The target is a bacterial invasion associated locus B family protein: MIRAPLFALPLLLAVAAPAPAQEAEGWGTGYHLGTAYAGLTNAGGAHLGVYCSDVSTPDNSAIRTGPYVLFSLPRKLALEGKAVPVTFTIDDKATTVPMGVDVEEASTAFDWGPSKAFTTDQMKALVESLRRGKTLTVGLTEPAVTAVTEPFTLAGSGAALENILDCAKR

The starting design is an 82-residue minibinder: MDPKEVAEKSKGYNRDEKIDYFLENLNKAFGLSQKTLSLLIGALVNGTDDNLKIYIRELLKKESEEYKEEVIDAGLDAHFAQ

In silico complex, binder last:
């Protein structure tokens, strides 16, 4: 019946590439101060985080219990403090998300809040695509800046993002 | 809270406990917005330390009229101590 060859298929699918993030081992997770997190930093120092908050401070005007997404770069971009279209390309399917921009001396952060242009249901669908997809590139093209293209591994995203999907039921 | 006291109390904590303690003390000191808390969580869970202190200082300058560099430095030292 089942003799030995059950483990004859340990050829390990596709050598999982060495951890592609900086010292991080791909997708990290946490739960801190009522906020669930799953995310990673890529080899270039760009960060992508997916979040869910149980109940946060009253001044969270966006009412982002979750899921919500932040994307950041370890450099200052010559951008205005307006919404910028950020494109998530998952397995060759592009989804463009209008994100607010905070530009600092050493970093630029992009933050999504629910709107008519991109709703909470659309964000839930994007997060499900992140959970099930195999490749991800996050990018933007704005006239004043060099085009941004940041790859992130989706290896391990399914397990990491499972807790984020559950926060909608809490 | 006193930065040196924060660092001392967190010495025996594992990484998650250090992150919680640091964030809790920052929130008590400054009142973190959801955006800043979210960015800090990501940085502390997955960040490297090369520019992390600079990044966290930038975030906190936007949250508080009173910037306390020594609280930030003590917390980061406690968080990343080996």
């Amino acid at each position: 019946m089942i003799r030995a060859p059950l483990f004859a298929l340990p050829l390990l699918l596709a050598v999982a590439a060495p951890a592609p993030a900086q010292e991080a081992e791909g997708w990290g997770t946490g739960y801190h101060l009522g906020t669930a997190y799953a995310g990673l930093t890529n080899a270039g120092g760009a960060h992508l985080g997916v979040y869910c908050s149980d109940v946060s401070t009253p001044d969270n005007s966006a009412i982002r219990t979750g899921p919500y997404v932040l994307f950041s770069l370890p450099r200052k971009l010559a951008l205005e403090g307006k919404a910028v279209p950020v494109t998530f390309t998952i397995d060759d399917k592009a989804t463009t998300v209008p994100m607010g921009v905070d530009v600092e001396e050493a970093s630029t952060a992009f933050d999504w809040g629910p709107s008519k242009a991109f709703t909470t249901d659309q964000m839930k669908a994007l997060v499900e695509s992140l959970r099930r997809g195999k490749t991800l590139t996050v990018g933007l093209t704005e006239p004043a800046v060099t085009a941004v293209t940041e790859p992130f591994t989706l290896a391990g995203s399914g397990a990491a993002l499972e807790n984020i999907l559950d926060c909608a039921k809490r | 809270m006193d930065p040196k006291e924060v660092a001392e109390k967190s010495k025996g904590y594992n990484r998650d406990e250090k992150i919680d303690y640091f964030l809790e003390n920052l929130n008590k000191a400054f009142g973190l917005s959801q955006k800043t808390l979210s960015l800090l969580i990501g940085a502390l869970v997955n960040g490297t330390d090369d520019n992390l202190k600079i990044y966290i200082r930038e975030l906190l300058k936007k949250e508080s009229e009173e910037y306390k560099e020594e609280v930030i430095d003590a917390g980061l030292d406690a968080h990343f101590a080996q």

The site lies mostly on the target's strands. Binder helix 3 runs across target Y37, Y51, Y68 and L70, with its K35 reaching target D102 and D111, while helix 2 rests against target H32 and L33. All structures and binding outcomes here are computed, not measured.

The first design is I41H+V45F, and its predicted affinity comes out far behind the start. Binder I41 and V45, in helix 3, both lie against target Y37. A polar histidine or a bulky phenylalanine may fit poorly there, but the variant has no reliable pose to inspect.

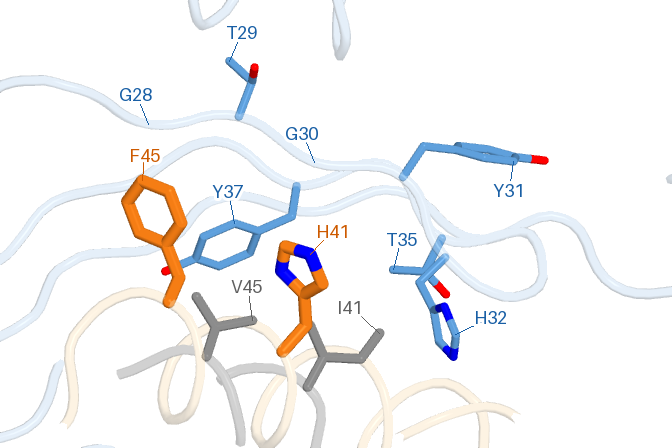
I41H+V45F near target G28, H32, T35 and Y37, with old side chains gray, new ones orange and target residues blue. Here and below, any dashes link polar atoms that lie close in one sampled model; the text goes by what most predictions agree on, which may be fewer bonds.

Carrying L32S+K35Q+G42S+N46F, the binder is expected to attach far less firmly. Glutamine lacks the charge behind binder K35's salt bridges, and phenylalanine cannot replace binder N46's hydrogen bonds to target Y37 and the G39 backbone. Either loss could matter, though the new pose is uncertain.

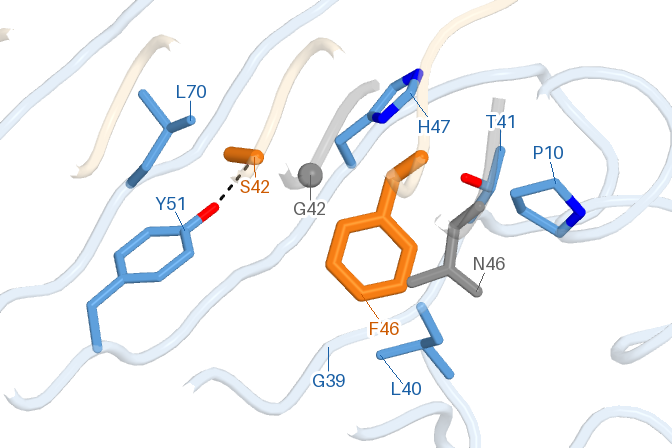
N46F and G42S near target G39, L40, T41, H47 and Y51.

For S33T+T48D, the model gives greatly improved binding. Both are loop positions. Binder T48 only grazed target Q22, whereas D48 rests on target T41 and hydrogen-bonds to it, as suits a carboxylate beside a hydroxyl. The pose shifts, and binder N46 gains a bond to the target's G26 backbone. Binder position 33 has no steady contact either way, so D48 is the likelier contributor, though it is not tested alone. This becomes the best design so far, and both mutations carry forward.

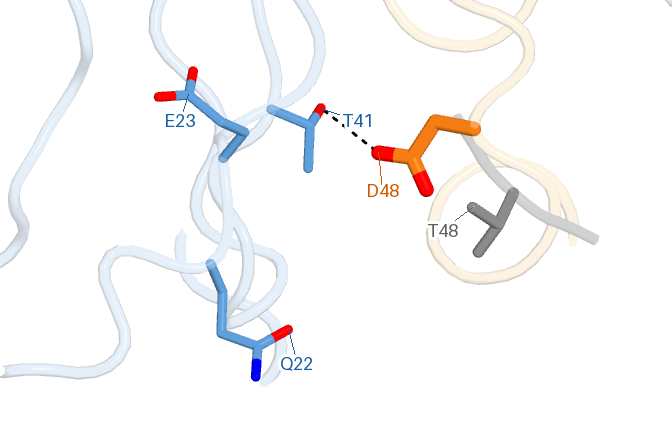
T48D near target Q22, E23 and T41.

The predicted affinity of N27Q+K35R+S38D+D48E falls behind the best design so far. Binder R35 trades a salt bridge with target E104 for one with D111, and binder D38 keeps serine's hydrogen bonds. The longer E48 still touches target T41 but loses that hydrogen bond, and binder Q34 lets go of target R64. These losses may explain the decline.

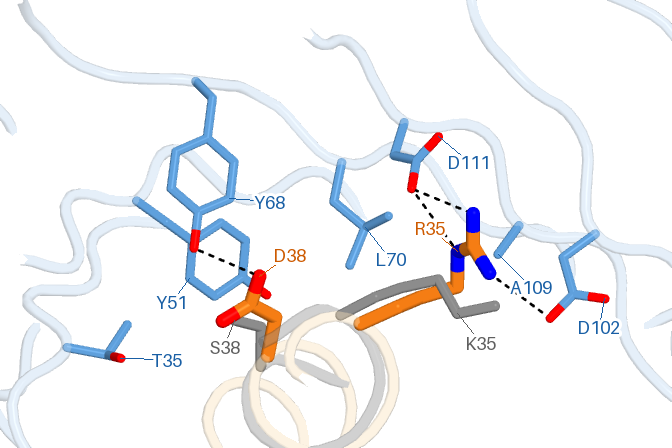
K35R and S38D near target Y51, Y68, D102 and D111, with the old binder laid onto the new pose.

With D20L+S38M+N46S+Y55I, the binder is predicted to hold far less firmly, in a different pose. All four positions give up hydrogen bonds, including those to target H32, Y68, Y37 and S72, respectively. Binder M38 spreads over target Y51, Y68 and L70, but the added packing apparently cannot compensate.

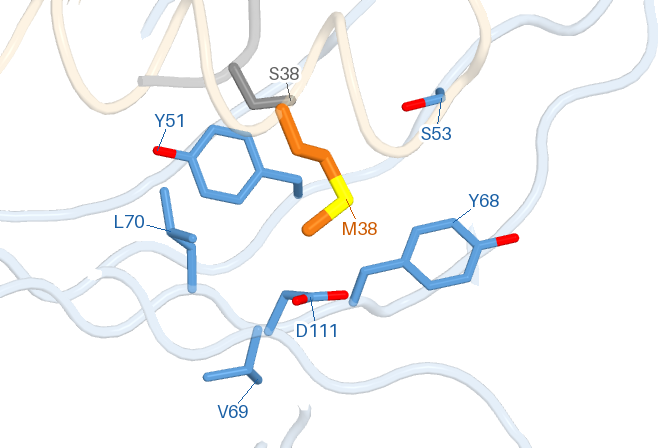
S38M near target Y51, Y68, L70 and D111.

Modelling S38Y+D48T+I54V+E58Y gives severely impaired binding. Binder Y38 gains packing and a hydrogen bond to target S53, but binder T48 loses target T41. In helix 4, the shorter V54 withdraws from target P74, and Y58 loses glutamate's bonds to target A106 and S107. Richer contacts at one position need not improve the whole interface.

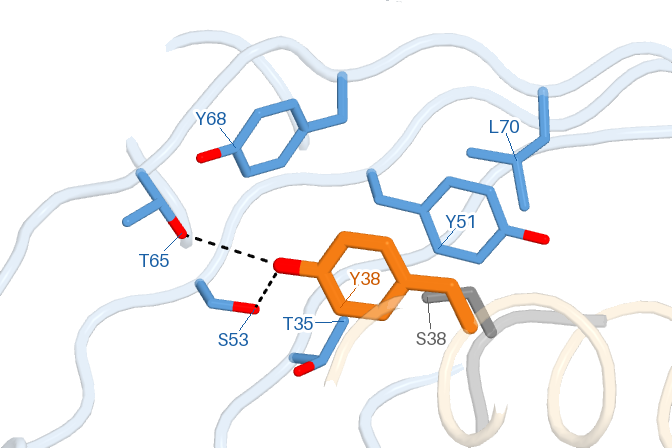
S38Y near target T35, Y51, S53, Y68 and L70.

In computed affinity, E24M+Q34S+G42L+D48H trails the best design so far by a wide margin. No dependable pose emerges, so we can only infer why. Serine may be too short to replace binder Q34's bonds to target R64, and leucine may crowd the space between binder G42 and target Y37, H47 and Y51. The aspartate that bonded to target T41 is also gone.

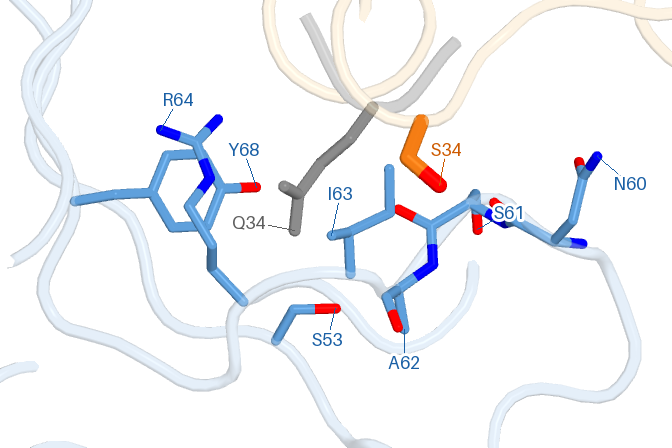
Q34S near target I63, R64 and Y68, with the variant laid onto the earlier pose.

Carrying L23Y+L37F, the binder is expected to attach much more weakly. Both leucines, in helices 2 and 3, lean on target L33, and so do the aromatic rings that replace them. The contacts do not explain this result.

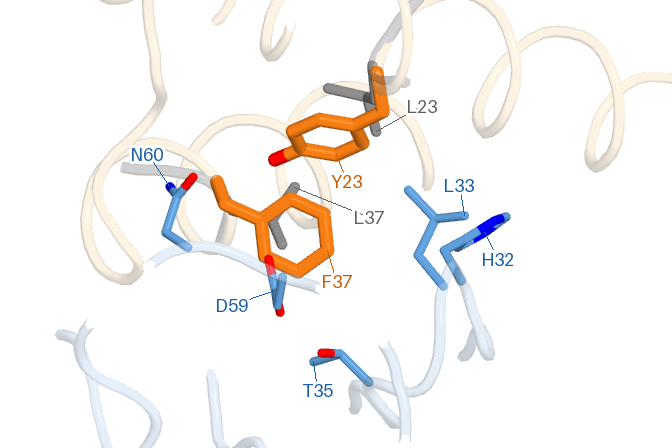
L23Y+L37F near target H32, L33 and T35, with the old binder laid onto the new pose.

The prediction for I19M+Q34A+L39V+N46H is sharply impaired binding, with a different pose. Binder H46 retains hydrogen bonds to target Y37 and G39. However, M19 leaves target H32, A34 cannot bond to target R64, and V39 only brushes target L70, so the cost may be spread across the interface.

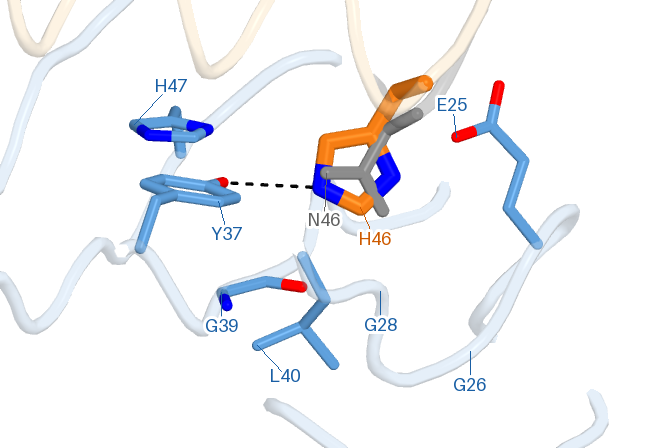
N46H near target G26, Y37, G39 and L40.

The modelled affinity of E24F+Q34F+K35Y+S38M comes out far behind the best design so far. Binder F34 and Y35 still lie against the target, but without the hydrogen bonds to its R64 or the salt bridges to its D102 and E104. Aromatic bulk seems a poor substitute for polar partners beside these charged residues.

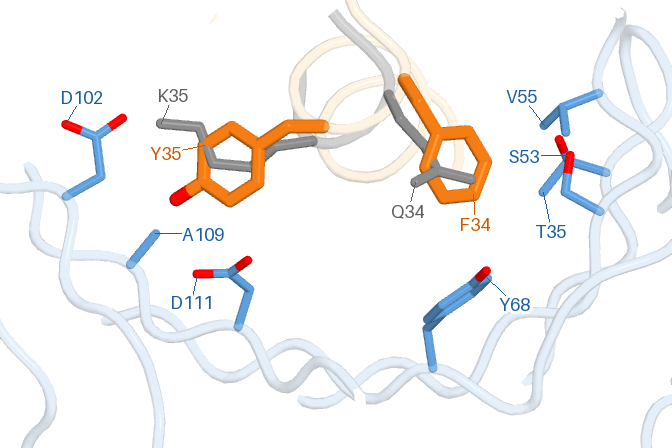
Q34F and K35Y near target S53, Y68, D102, A109 and D111.

With A7K+N27S+F30Y+D48T, the binder is predicted to grip far less firmly. Of the residues replaced, only binder D48 had a steady contact, and threonine loses that hold on target T41 as the pose shifts. This again suggests that aspartate matters, although the other mutations could contribute.

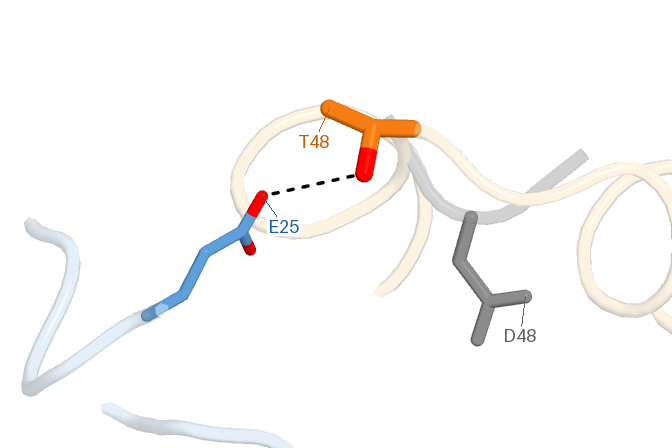
D48T near target E25, with the old binder laid onto the new pose.

For N46K+E58N, the model gives greatly impaired binding. Binder K46 reaches the backbone of target E23, but drops asparagine's hydrogen bonds to target Y37 and G39. The shorter N58 loses the bonds to target A106 and S107. Side-chain length may matter at both positions.

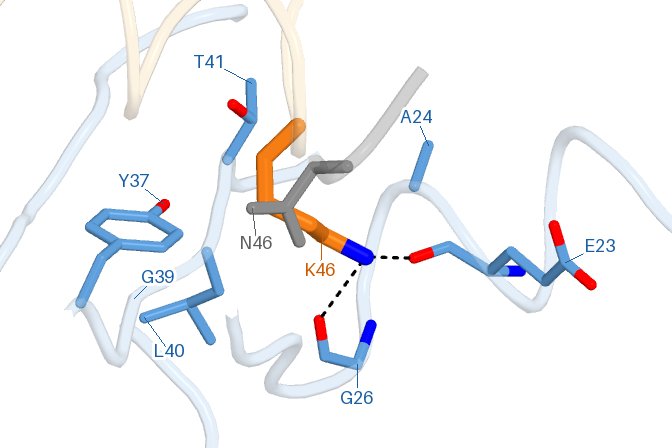
N46K near target E23, G26, Y37, G39 and T41.

Set against the best design so far, D20L+N51H falls far behind in predicted affinity. Binder H51, in helix 4, preserves a hydrogen bond to the target's G45 backbone. Binder L20 touches target H32 but cannot hydrogen-bond to it, and binder D16, I19 and L23 lose contacts as the pose shifts. D20 may therefore help seat helix 2.

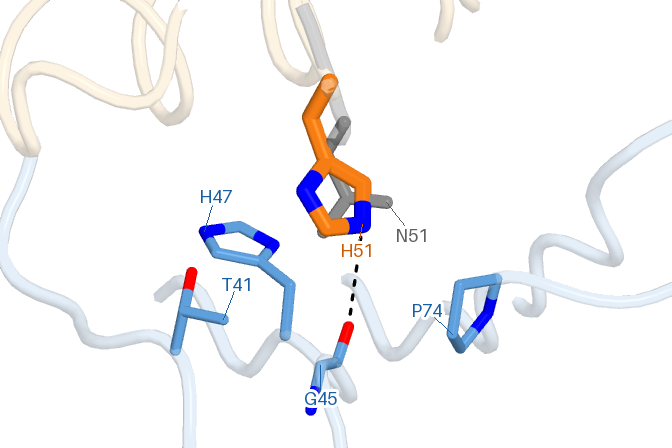
N51H near target T41, G45, H47 and P74.

Carrying V45E+D48E, the binder is expected to hold much less tightly. Binder E45 finds a hydrogen bond to target H32 but abandons valine's packing against target G28 and Y37, a patch that may prefer a small nonpolar group. Binder E48 again touches target T41 without bonding to it.

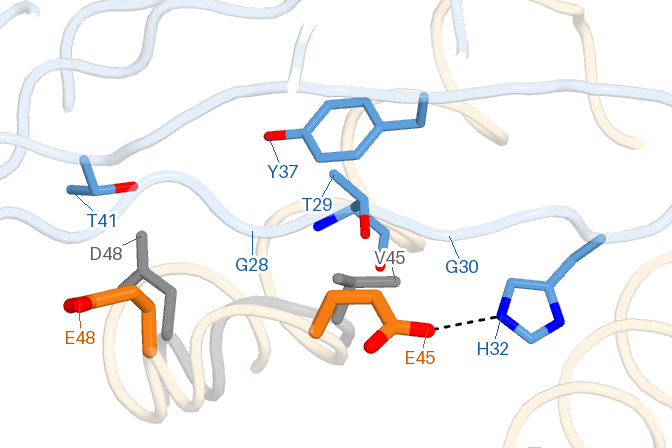
V45E+D48E near target G28, T29, H32, Y37 and T41.

Modelling I41V+N46A gives impaired binding. Binder V41 keeps all of isoleucine's partners, while A46 loses the hydrogen bonds to target G26, Y37 and G39. Removing the amide is the likelier cause, though the pair does not isolate it.

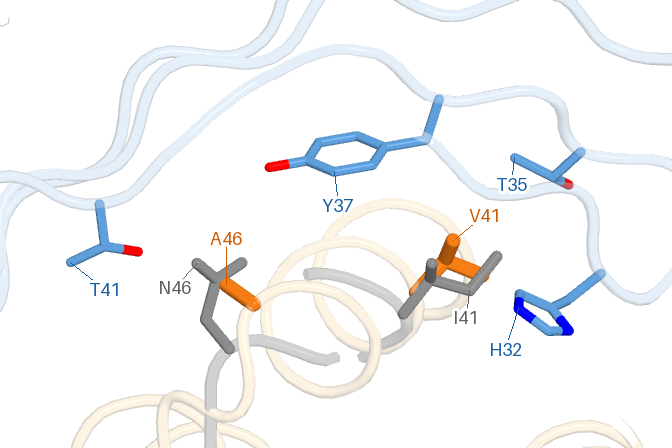
I41V+N46A near target H32, T35, Y37 and T41, with the old binder laid onto the new pose.

The predicted affinity of A7K+F30Y+E69K+F80R comes out ahead of the best design so far, and all four mutations are kept. These positions, in binder helices 1, 2 and 5, have no steady target contact before or after. The pose shifts, but contacts do not explain the gain. Added positive charge might suit the target's acidic residues. A7K and F30Y also appeared in a much poorer design, which makes its N27S or D48T the more likely liability.

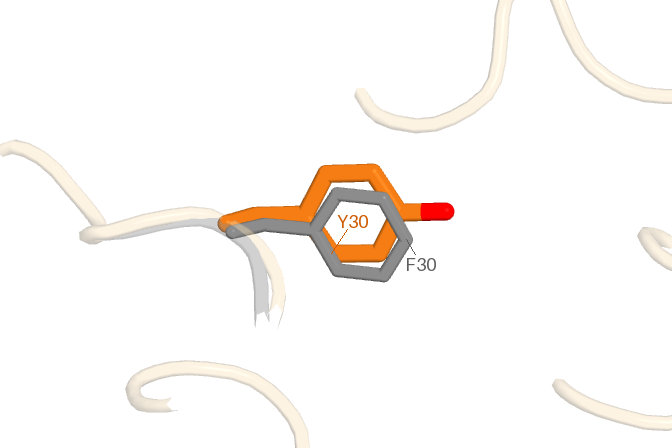
F30Y, with no target residue close enough to draw.

The best design overall, predicted to bind far better than the start, carries A7K+F30Y+S33T+T48D+E69K+F80R: MDPKEVKEKSKGYNRDEKIDYFLENLNKAYGLTQKTLSLLIGALVNGDDDNLKIYIRELLKKESEEYKKEVIDAGLDAHRAQ

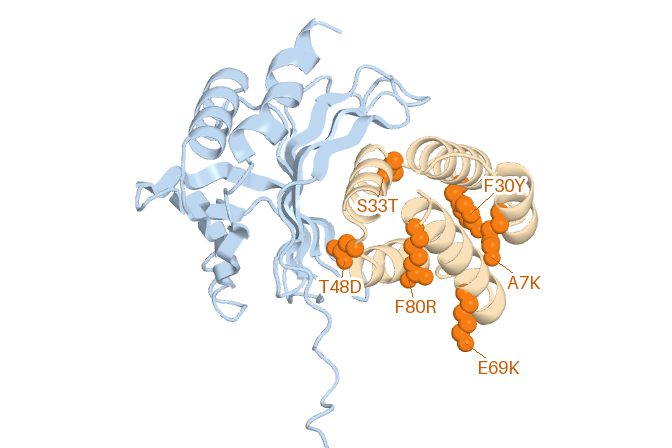
The final complex, with the target pale blue, the binder pale orange and side chains that differ from the start as orange spheres.

The predictions favor a binder whose helix 3 combines compact nonpolar side chains with well-placed polar ones. Aliphatic L37, L39, I41 and V45 cover target L33, L70 and Y37. Among the polar residues, Q34 offers an amide to target R64, K35 a positive charge to target D102 and E104, S38 a small hydroxyl to target Y68, and N46 an amide to target Y37 and G39.

Around that helix, they favor aspartate at binder position 48 for target T41, aspartate at 20 for target H32, and glutamate at 58 for target A106 and S107. Basic residues away from the interface may also help.

They disfavor designs that exchange these hydrogen bonds and salt bridges for hydrophobic bulk, enlarge binder G42, put a ring or a charge at binder V45, or make binder L23 and L37 aromatic together. Because every design changes several residues, each single-position preference remains an inference.